# Designing a minibinder against a UPF0033 domain

The target is the UPF0033 domain-containing protein from Ostreibacterium oceani.

Target sequence: MPHAAETQTEPHCEPLCDGQATPFADETITEIVDARGLICPLPVLKTRLALSTMQSGQCVQVMATDATSQDDMPVFAELTGHTLRKKTTLHENGQAVFVYLFEAK

Starting binder: MSEEMYERIMEAEERARETGNPEEFVELLRKIVDENPDPTEVAKFLNEMLDELIEQYRRNPSPEIIEMMKAVTAFFVRLLRKLKRR

Co-folded model of the target and the binder:
Amino acid sequence: MPHAAETQTEPHCEPLCDGQATPFADETITEIVDARGLICPLPVLKTRLALSTMQSGQCVQVMATDATSQDDMPVFAELTGHTLRKKTTLHENGQAVFVYLFEAK
Amino acid sequence: MSEEMYERIMEAEERARETGNPEEFVELLRKIVDENPDPTEVAKFLNEMLDELIEQYRRNPSPEIIEMMKAVTAFFVRLLRKLKRR
């Protein structure tokens, strides 16, 4: 168990599976897509795959570090008919993480 | 896009599944993108093709289906960026 410098059993392990707070806490999220570390076209492809399994109105949270996703995701939603409901940028160990919330059409 | 080209790319997709080599499929994608100056029409076609590939992937996942999905998505994103520049 070579864990962080802290050996406490403190609930700071409470960070969600992505290691960040839930930026869209008031949303019901059906799936989380972790595309951090992936480059174009993979963040878009993984988002598309997740949306293909969803019913209309369900939401997916997507996390990406490729800055080009900021240009790609809005136009992807527009052309495919899915809704990009929210987006925000978080920081994780000094790296920007772009987080998107899509609603399936 | 012509019905002829549609049939060619669908046949190339099938051959990619049979042989394990998607190179013919990717080359035809490039031709479709290069020969059609209307990026909106091509992007809609690529989205339809991706729908079909995703369905196949779910039934029978394979490396060549993954490569075809990645190629289609790469061309799709390229076209999306052209549309945004307007």
């Amino acid at each position: 168990m070579p864990h962080a410098a802290e050996t406490q059993t403190e609930p700071h392990c409470e960070p969600l599976c992505d290691g960040q707070a839930t930026p869209f806490a008031d949303e019901t999220i059906t799936e989380i897509v972790d595309a951090r570390g992936l480059i174009c076209p993979l963040p878009v492809l993984k988002t598309r795959l997740a949306l293909s399994t969803m019913q209309s109105g369900q939401c997916v949270q997507v996390m990406a570090t490729d800055a080009t996703s900021q240009d790609d995701m809005p136009v992807f939603a527009e052309l495919t008919g899915h809704t990009l409901r929210k987006k925000t940028t978080l920081h994780e160990n000094g790296q920007a993480v772009f987080v998107y919330l899509f609603e399936a059409k | 896009m012509s019905e002829e080209m549609y049939e060619r790319i669908m046949e190339a997709e099938e051959r990619a599944r049979e042989t394990g080599n998607p190179e013919e499929f990717v080359e035809l994608l490039r031709k479709i993108v290069d020969e059609n100056p209307d990026p909106t029409e091509v992007a809609k076609f690529l989205n339809e093709m991706l729908d079909e590939l995703i369905e196949q992937y779910r039934r029978n996942p394979s490396p060549e289906i993954i490569e075809m999905m990645k190629a289609v998505t790469a061309f799709f994103v390229r076209l999306l960026r052209k549309l945004k520049r307007r």

All structures and binding effects here are computed rather than measured, and could be mistaken.

## 1. I54V/R58E

I54V/R58E versus the parent, here the starting binder: a large predicted advantage to the parent. On binder helix 3, Ile54 rests against target Arg48 and Leu49, whereas the shorter Val54 meets Leu45. Binder Arg58 hydrogen-bonds to target Ser52, including its backbone, while Glu58 finds no lasting partner. Losing that link may matter, but this mutant cannot separate the edits.

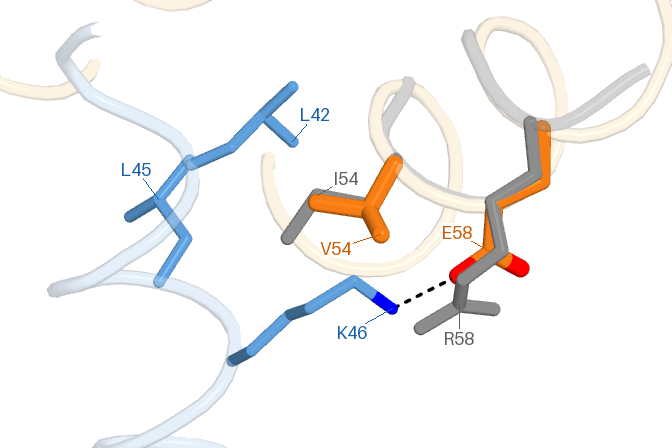
I54V/R58E near target Leu42, Leu45 and Lys46, with the old binder laid onto the new pose, old side chains gray, new ones orange and target residues blue. These views use one predicted model apiece and draw its polar contacts as dashes; only those that persist from model to model count as bonds in the text.

## 2. I54D/T73Y

The binder bearing I54D/T73Y is predicted to stick far worse than the parent. Parent Thr73, on helix 4, nestles against target Pro41, Val44 and Leu45. The mutant cannot be placed reliably, so its contacts are unknown. Tyrosine may be too bulky for that patch, and aspartate may be unwelcome beside target Leu49.

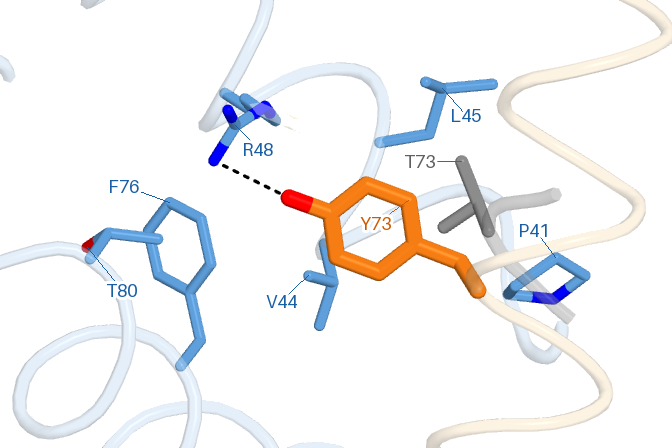
T73Y with target Pro41, Val44, Leu45, Arg48, Phe76 and Thr80.

## 3. I54V/M69L

Built from the same parent, I54V/M69L is modelled as the stronger binder. Binder Val54 keeps isoleucine's contacts with target Arg48 and Leu49, and Leu69, on helix 4, lies against target Leu45 as methionine does. These unchanged partners do not explain the gain. Valine is evidently acceptable, which casts suspicion on R58E in mutant 1. Both edits carry forward into the new parent.

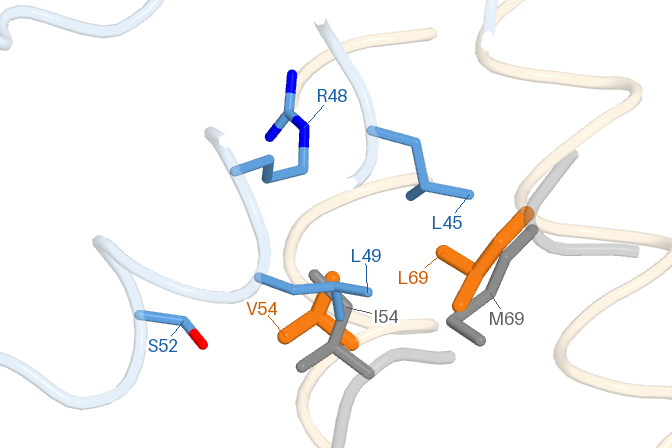
I54V/M69L with target Leu45, Arg48, Leu49 and Ser52.

## 4. I9A/N47D

Given I9A/N47D, binding is expected to be about unaltered. Binder position 9, on helix 1, has no stable target contact with either side chain. On helix 3, Asn47 hydrogen-bonds to target Arg48 and touches Thr80. Asp47 keeps both partners and adds a salt bridge to Arg48, while binder Ala43 and Lys44 settle against target Leu79. Extra contacts need not mean a better design, and the parent stays.

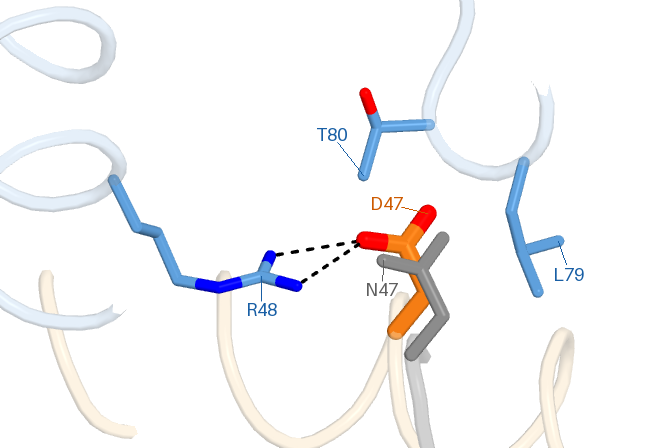
N47D with target Arg48, Leu79 and Thr80.

## 5. K70E/A74R

For K70E/A74R, predicted affinity holds steady. On binder helix 4, position 70 leans on target Leu42 as either lysine or glutamate, and position 74 meets target Pro41 as either alanine or arginine. These nonpolar partners probably engage the carbon portions of the side chains, leaving charge unimportant. Neither edit is kept.

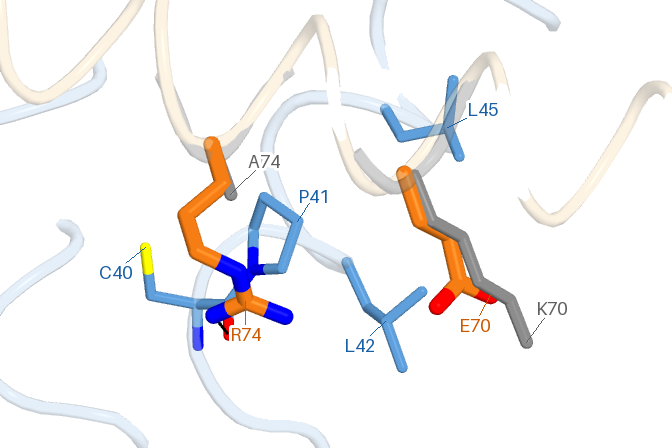
K70E/A74R with target Cys40, Pro41, Leu42 and Leu45.

## 6. D51Q/V77I

D51Q/V77I versus the parent: a predicted tie. Binder Asp51 forms a salt bridge with target Arg48, which neutral Gln51 only grazes. Binder Ile77 retains valine's contacts with target Cys40, Val44 and Asp72 and also reaches Pro41. Added packing may offset the lost charge pair, or both effects may be small. The parent stands.

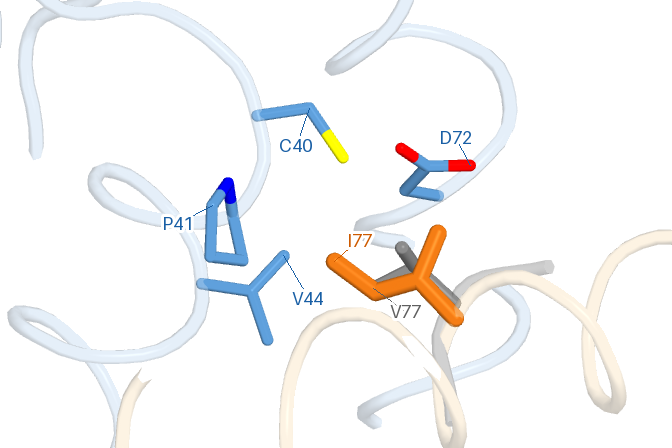
V77I with target Cys40, Pro41, Val44 and Asp72.

## 7. A43M/L69F

With A43M/L69F, the binder is expected to hold the target less well than the parent. Binder Met43, like alanine, only brushes target Leu79, and Phe69 keeps leucine's partner, target Leu45. Binder Asn47 even gains a backbone hydrogen bond with target Arg48. The contacts leave the loss unexplained, although a rigid ring may fit less easily than leucine or methionine. Both edits are dropped.

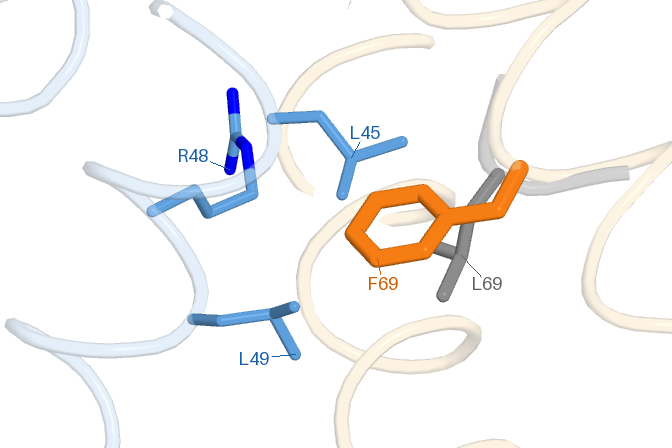
L69F with target Leu45, Arg48 and Leu49.

## 8. N47D/L50Q

The N47D/L50Q mutant is computed to be neither stronger nor weaker than its parent. Binder Asp47 again adds a salt bridge to target Arg48, and Gln50 lies along that arginine as Leu50 does. With mutant 4, this suggests that the new charge pair offers little, perhaps because binder Asp51 already supplies one. The parent is retained.

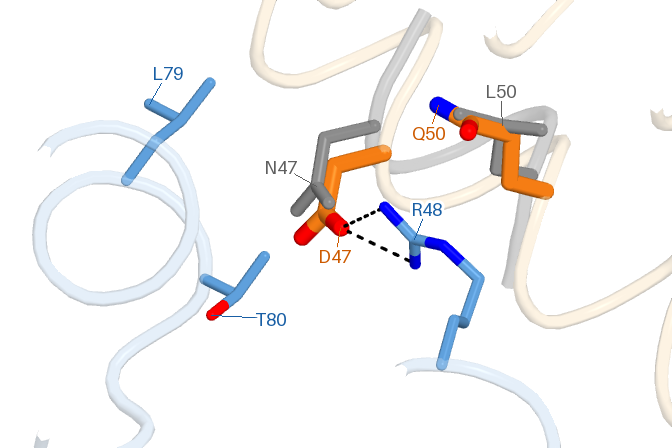
N47D/L50Q with target Arg48, Leu79 and Thr80.

## 9. R58E/L80M

Given R58E/L80M, expected binding is greatly diminished. Binder position 58 trades its hydrogen bond to the target Ser52 backbone for a salt bridge with Lys46, and the binder shifts. Where Leu80 covers target Val75, Phe76 and Leu79, Met80 reaches only Leu79. Binder Val54 slides from target Arg48 and Leu49 to Leu45, and binder Lys70 leaves target Leu42. Since mutant 1 shares R58E, glutamate is the likelier culprit, possibly by favoring a poorer alignment.

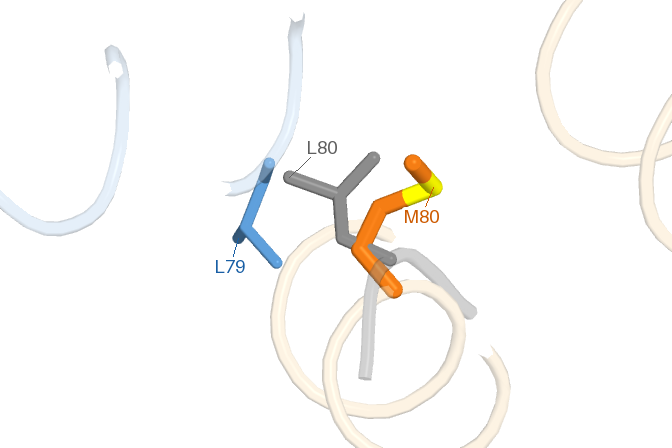
L80M with target Leu79, the old binder laid onto the new pose.

## 10. T73W/L80F

For T73W/L80F, modelled affinity declines steeply. Binder Trp73 gives up threonine's contacts with target Pro41 and Leu45, lying instead across Val44, Asp72, Val75 and Phe76 and hydrogen-bonding to Asp72. Binder Phe80 keeps target Val75 but exchanges Phe76 and Leu79 for Glu78. The binder moves, and its Lys70 and Ala74 lose target Leu42 and Pro41. One or both rings are probably too large for the original fit.

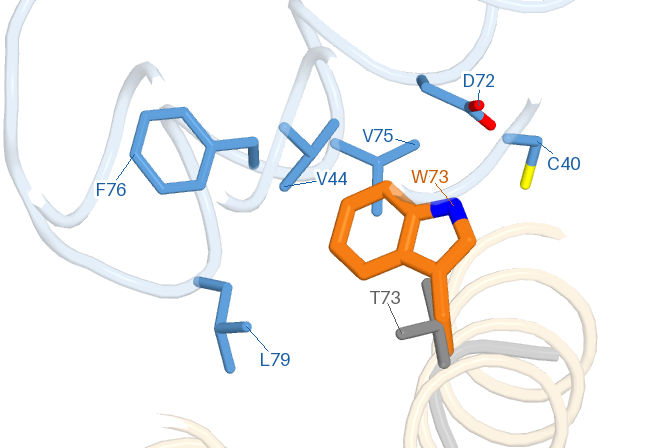
T73W with target Val44, Asp72, Val75 and Phe76, the old binder laid onto the new pose.

## 11. R58H/L80M

R58H/L80M versus the parent: about even in predicted binding. Binder His58, like arginine, hydrogen-bonds to target Ser52. Binder Met80 preserves leucine's contacts with target Val75, Phe76 and Leu79 and extends to Asp72. Methionine can therefore fit here, which strengthens the case against Glu58 in mutant 9. The parent is unchanged.

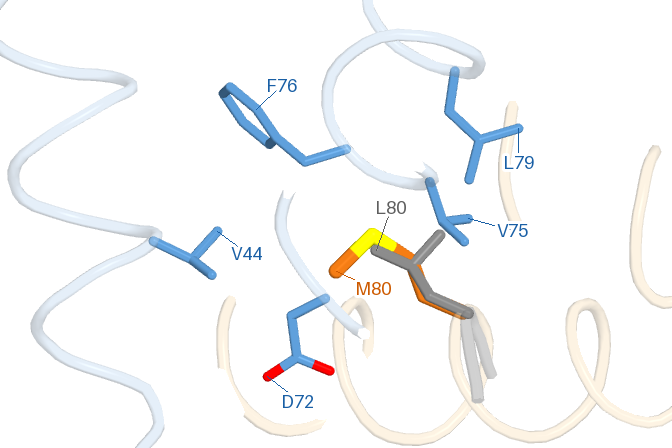
L80M with target Val44, Asp72, Val75, Phe76 and Leu79.

## 12. R58N/K70I

The binder bearing R58N/K70I is predicted to stick better than the parent. Its Asn58, though much shorter than arginine, still hydrogen-bonds to target Ser52. Where Lys70 touches only target Leu42, Ile70 covers Pro41 as well. A branched hydrocarbon plausibly suits this nonpolar spot, but neither edit is tested alone. This mutant becomes the parent.

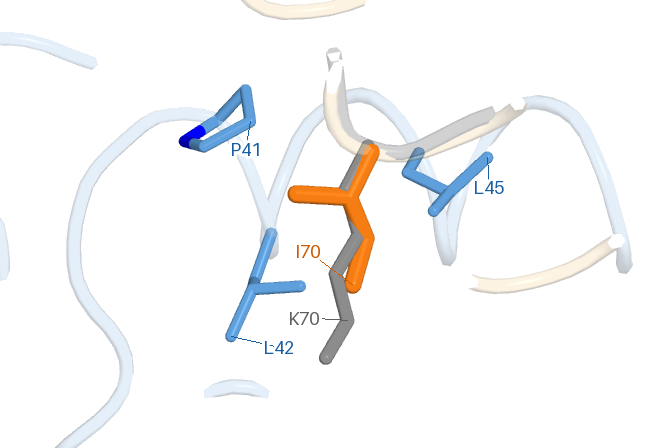
K70I with target Pro41, Leu42 and Leu45.

## 13. L80M/K84A

Made from the new parent, L80M/K84A is modelled as neither stronger nor weaker. Binder Met80 adds target Val44 and Asp72 to leucine's partners, and binder Asn47 gains contact with target Thr80. Meanwhile, the salt bridge from Lys84 to target Asp71 disappears, and Ala84 merely skims target Val75. A gain and a loss may be cancelling. The pair is not adopted.

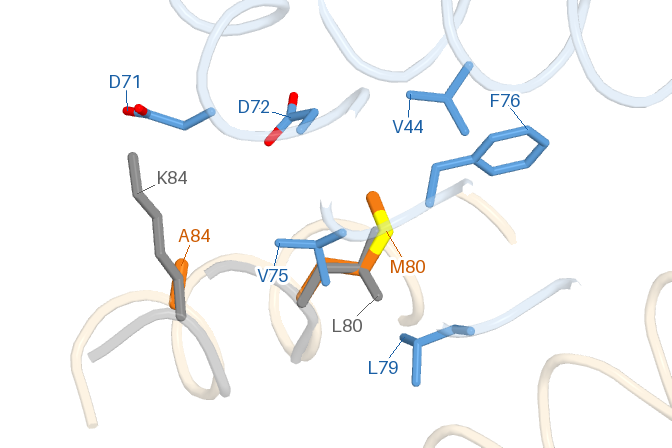
L80M/K84A with target Val44, Asp71, Asp72, Val75, Phe76 and Leu79.

## 14. E35N/L80M

Given E35N/L80M, binding is expected to improve. Binder position 35, on helix 2, has no persistent target contact before or after. Met80 again extends leucine's reach to target Val44 and Asp72, and binder Asn47 meets target Thr80, this time with binder Lys84 retained. Flexible methionine may fill the patch better, but its other pairings bring no gain, so an indirect contribution from E35N remains possible. Both edits join the parent.

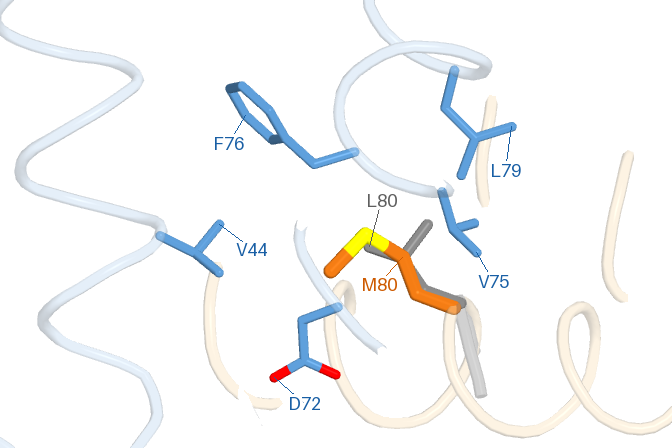
L80M among target Val44, Asp72, Val75, Phe76 and Leu79.

## 15. L50Y/M80D

For L50Y/M80D, predicted affinity falls sharply. In the parent, Leu50 lies along target Arg48 and Met80 sits in a largely hydrophobic patch. No dependable arrangement emerges for the mutant. Aspartate would put a negative charge among nonpolar groups and near target Asp72, a likely penalty, though the bulk of binder Tyr50 could also contribute.

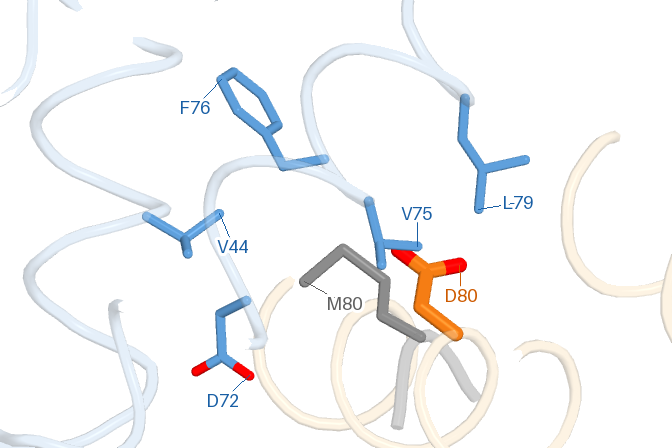
M80D with target Val44, Asp72, Val75, Phe76 and Leu79.

## 16. K44L/L83Y

K44L/L83Y versus the parent: a computed draw. Binder Lys44 has no regular partner, and Leu44 hardly reaches target Leu79. Binder Tyr83 keeps leucine's contact with Leu79, adds target Val75 and hydrogen-bonds to Glu78. However, binder Met80 loses target Val44 and binder Lys84 loses target Asp71, so contact seems merely redistributed. Neither edit carries forward.

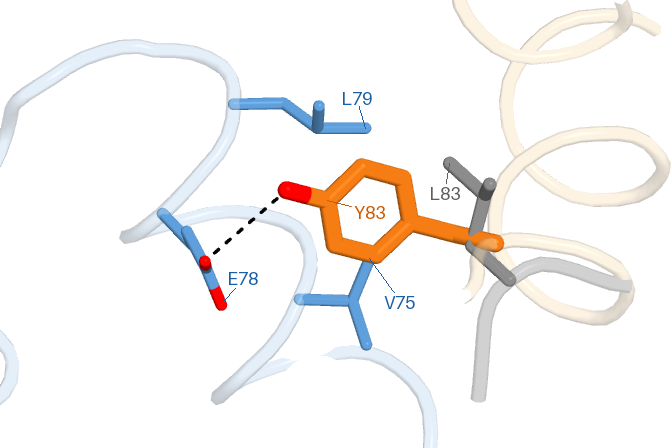
L83Y with target Val75, Glu78 and Leu79.

## 17. T73S/M80R

Carrying T73S/M80R, the binder is predicted to grip far more weakly than the parent. Ser73, lacking threonine's methyl group, keeps target Pro41 but loses Val44 and Leu45. Binder Arg80 abandons target Val44, Phe76 and Leu79 and forms a salt bridge with Asp72, while binder Arg81 loses its own bridge to that residue. Binder Leu83 also leaves target Leu79. The mutant appears to sacrifice hydrophobic packing just to swap one charge pair for another.

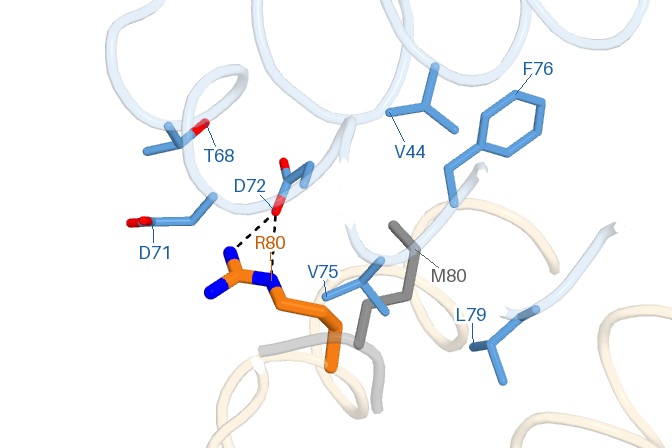
M80R with target Val44, Asp71, Asp72, Val75, Phe76 and Leu79.

## 18. V54T/I65L

The V54T/I65L mutant is modelled as about as strong a binder as its parent. Binder Thr54 keeps target Leu49 but loses valine's contact with Arg48, and binder Tyr57 comes away from Leu49. Position 65, on helix 4, has no sustained target contact in either form. The lost packing seems dispensable, and the parent stays.

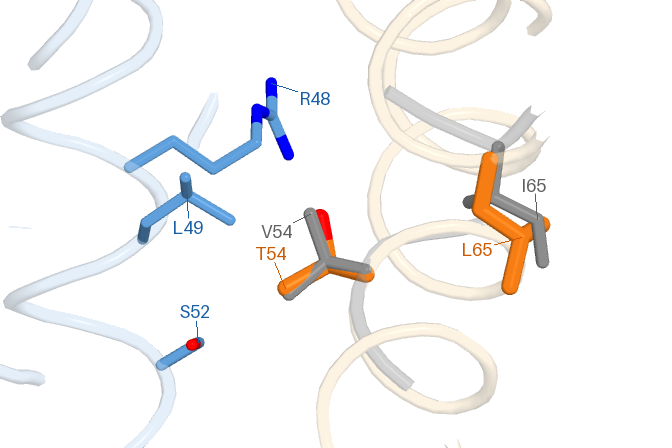
V54T/I65L with target Arg48, Leu49 and Ser52.

## 19. V54G/K84S

Given V54G/K84S, expected binding is essentially unaltered. Binder Val54 rests on target Arg48 and Leu49, whereas Gly54 scarcely meets Leu49. Binder Ser84 gives up lysine's contact with target Asp71 and only grazes Val75. Neither original side chain appears essential, which makes the cancellation proposed for mutant 13 less certain. The edits are not kept.

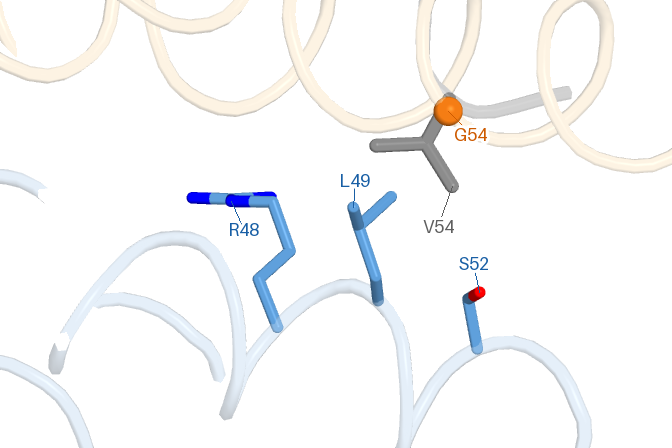
V54G with target Arg48, Leu49 and Ser52.

## What the target wants

The best design is mutant 14, which carries E35N/I54V/R58N/M69L/K70I/L80M relative to the start. It is predicted to bind far better than the starting binder, with a confidently modelled interface.

Final sequence: MSEEMYERIMEAEERARETGNPEEFVELLRKIVDNNPDPTEVAKFLNEMLDELVEQYNRNPSPEIIEMLIAVTAFFVRLMRKLKRR

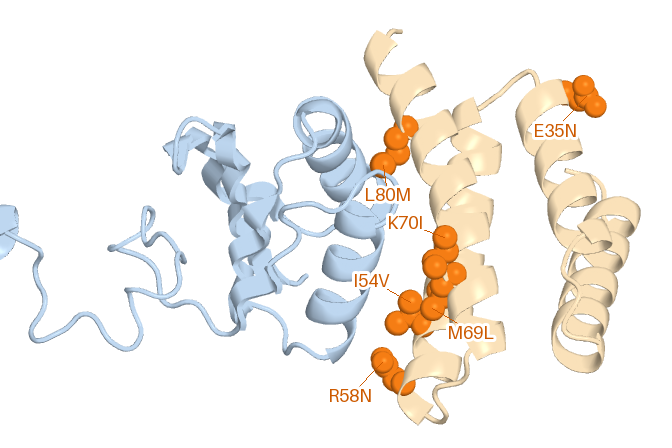
The whole final complex, with the target pale blue, the binder pale orange and side chains that differ from the start as orange spheres.

The predictions favor a binder whose helix 4 lays moderately sized, mostly nonpolar side chains across the target's hydrophobic surface. Binder Leu69, Ile70, Thr73 and Val77 cover the patch formed by target Cys40, Pro41, Leu42, Val44 and Leu45. Binder Met80 reaches from target Val44 to Val75, Phe76 and Leu79, with leucine a workable alternative.

Polar contacts flank this core. At binder position 58, the predictions favor a hydrogen-bond donor for target Ser52, such as asparagine, histidine or arginine. Binder Asn47 and Asp51 engage target Arg48, though each tolerates a similar polar replacement. Binder Arg81 links to target Thr68 and Asp72, but is never edited, so its importance is untested. Binder positions 54 and 84 tolerate much smaller side chains.

The predictions disfavor designs with glutamate at binder position 58, a charged residue at 80, an aromatic ring at 69, 73 or 80, or serine at 73. Each warning comes from paired edits, so individual blame remains an inference. Overall, the favored designs preserve the hydrophobic fit and the link to target Ser52, while no mutant with a new salt bridge improves predicted binding.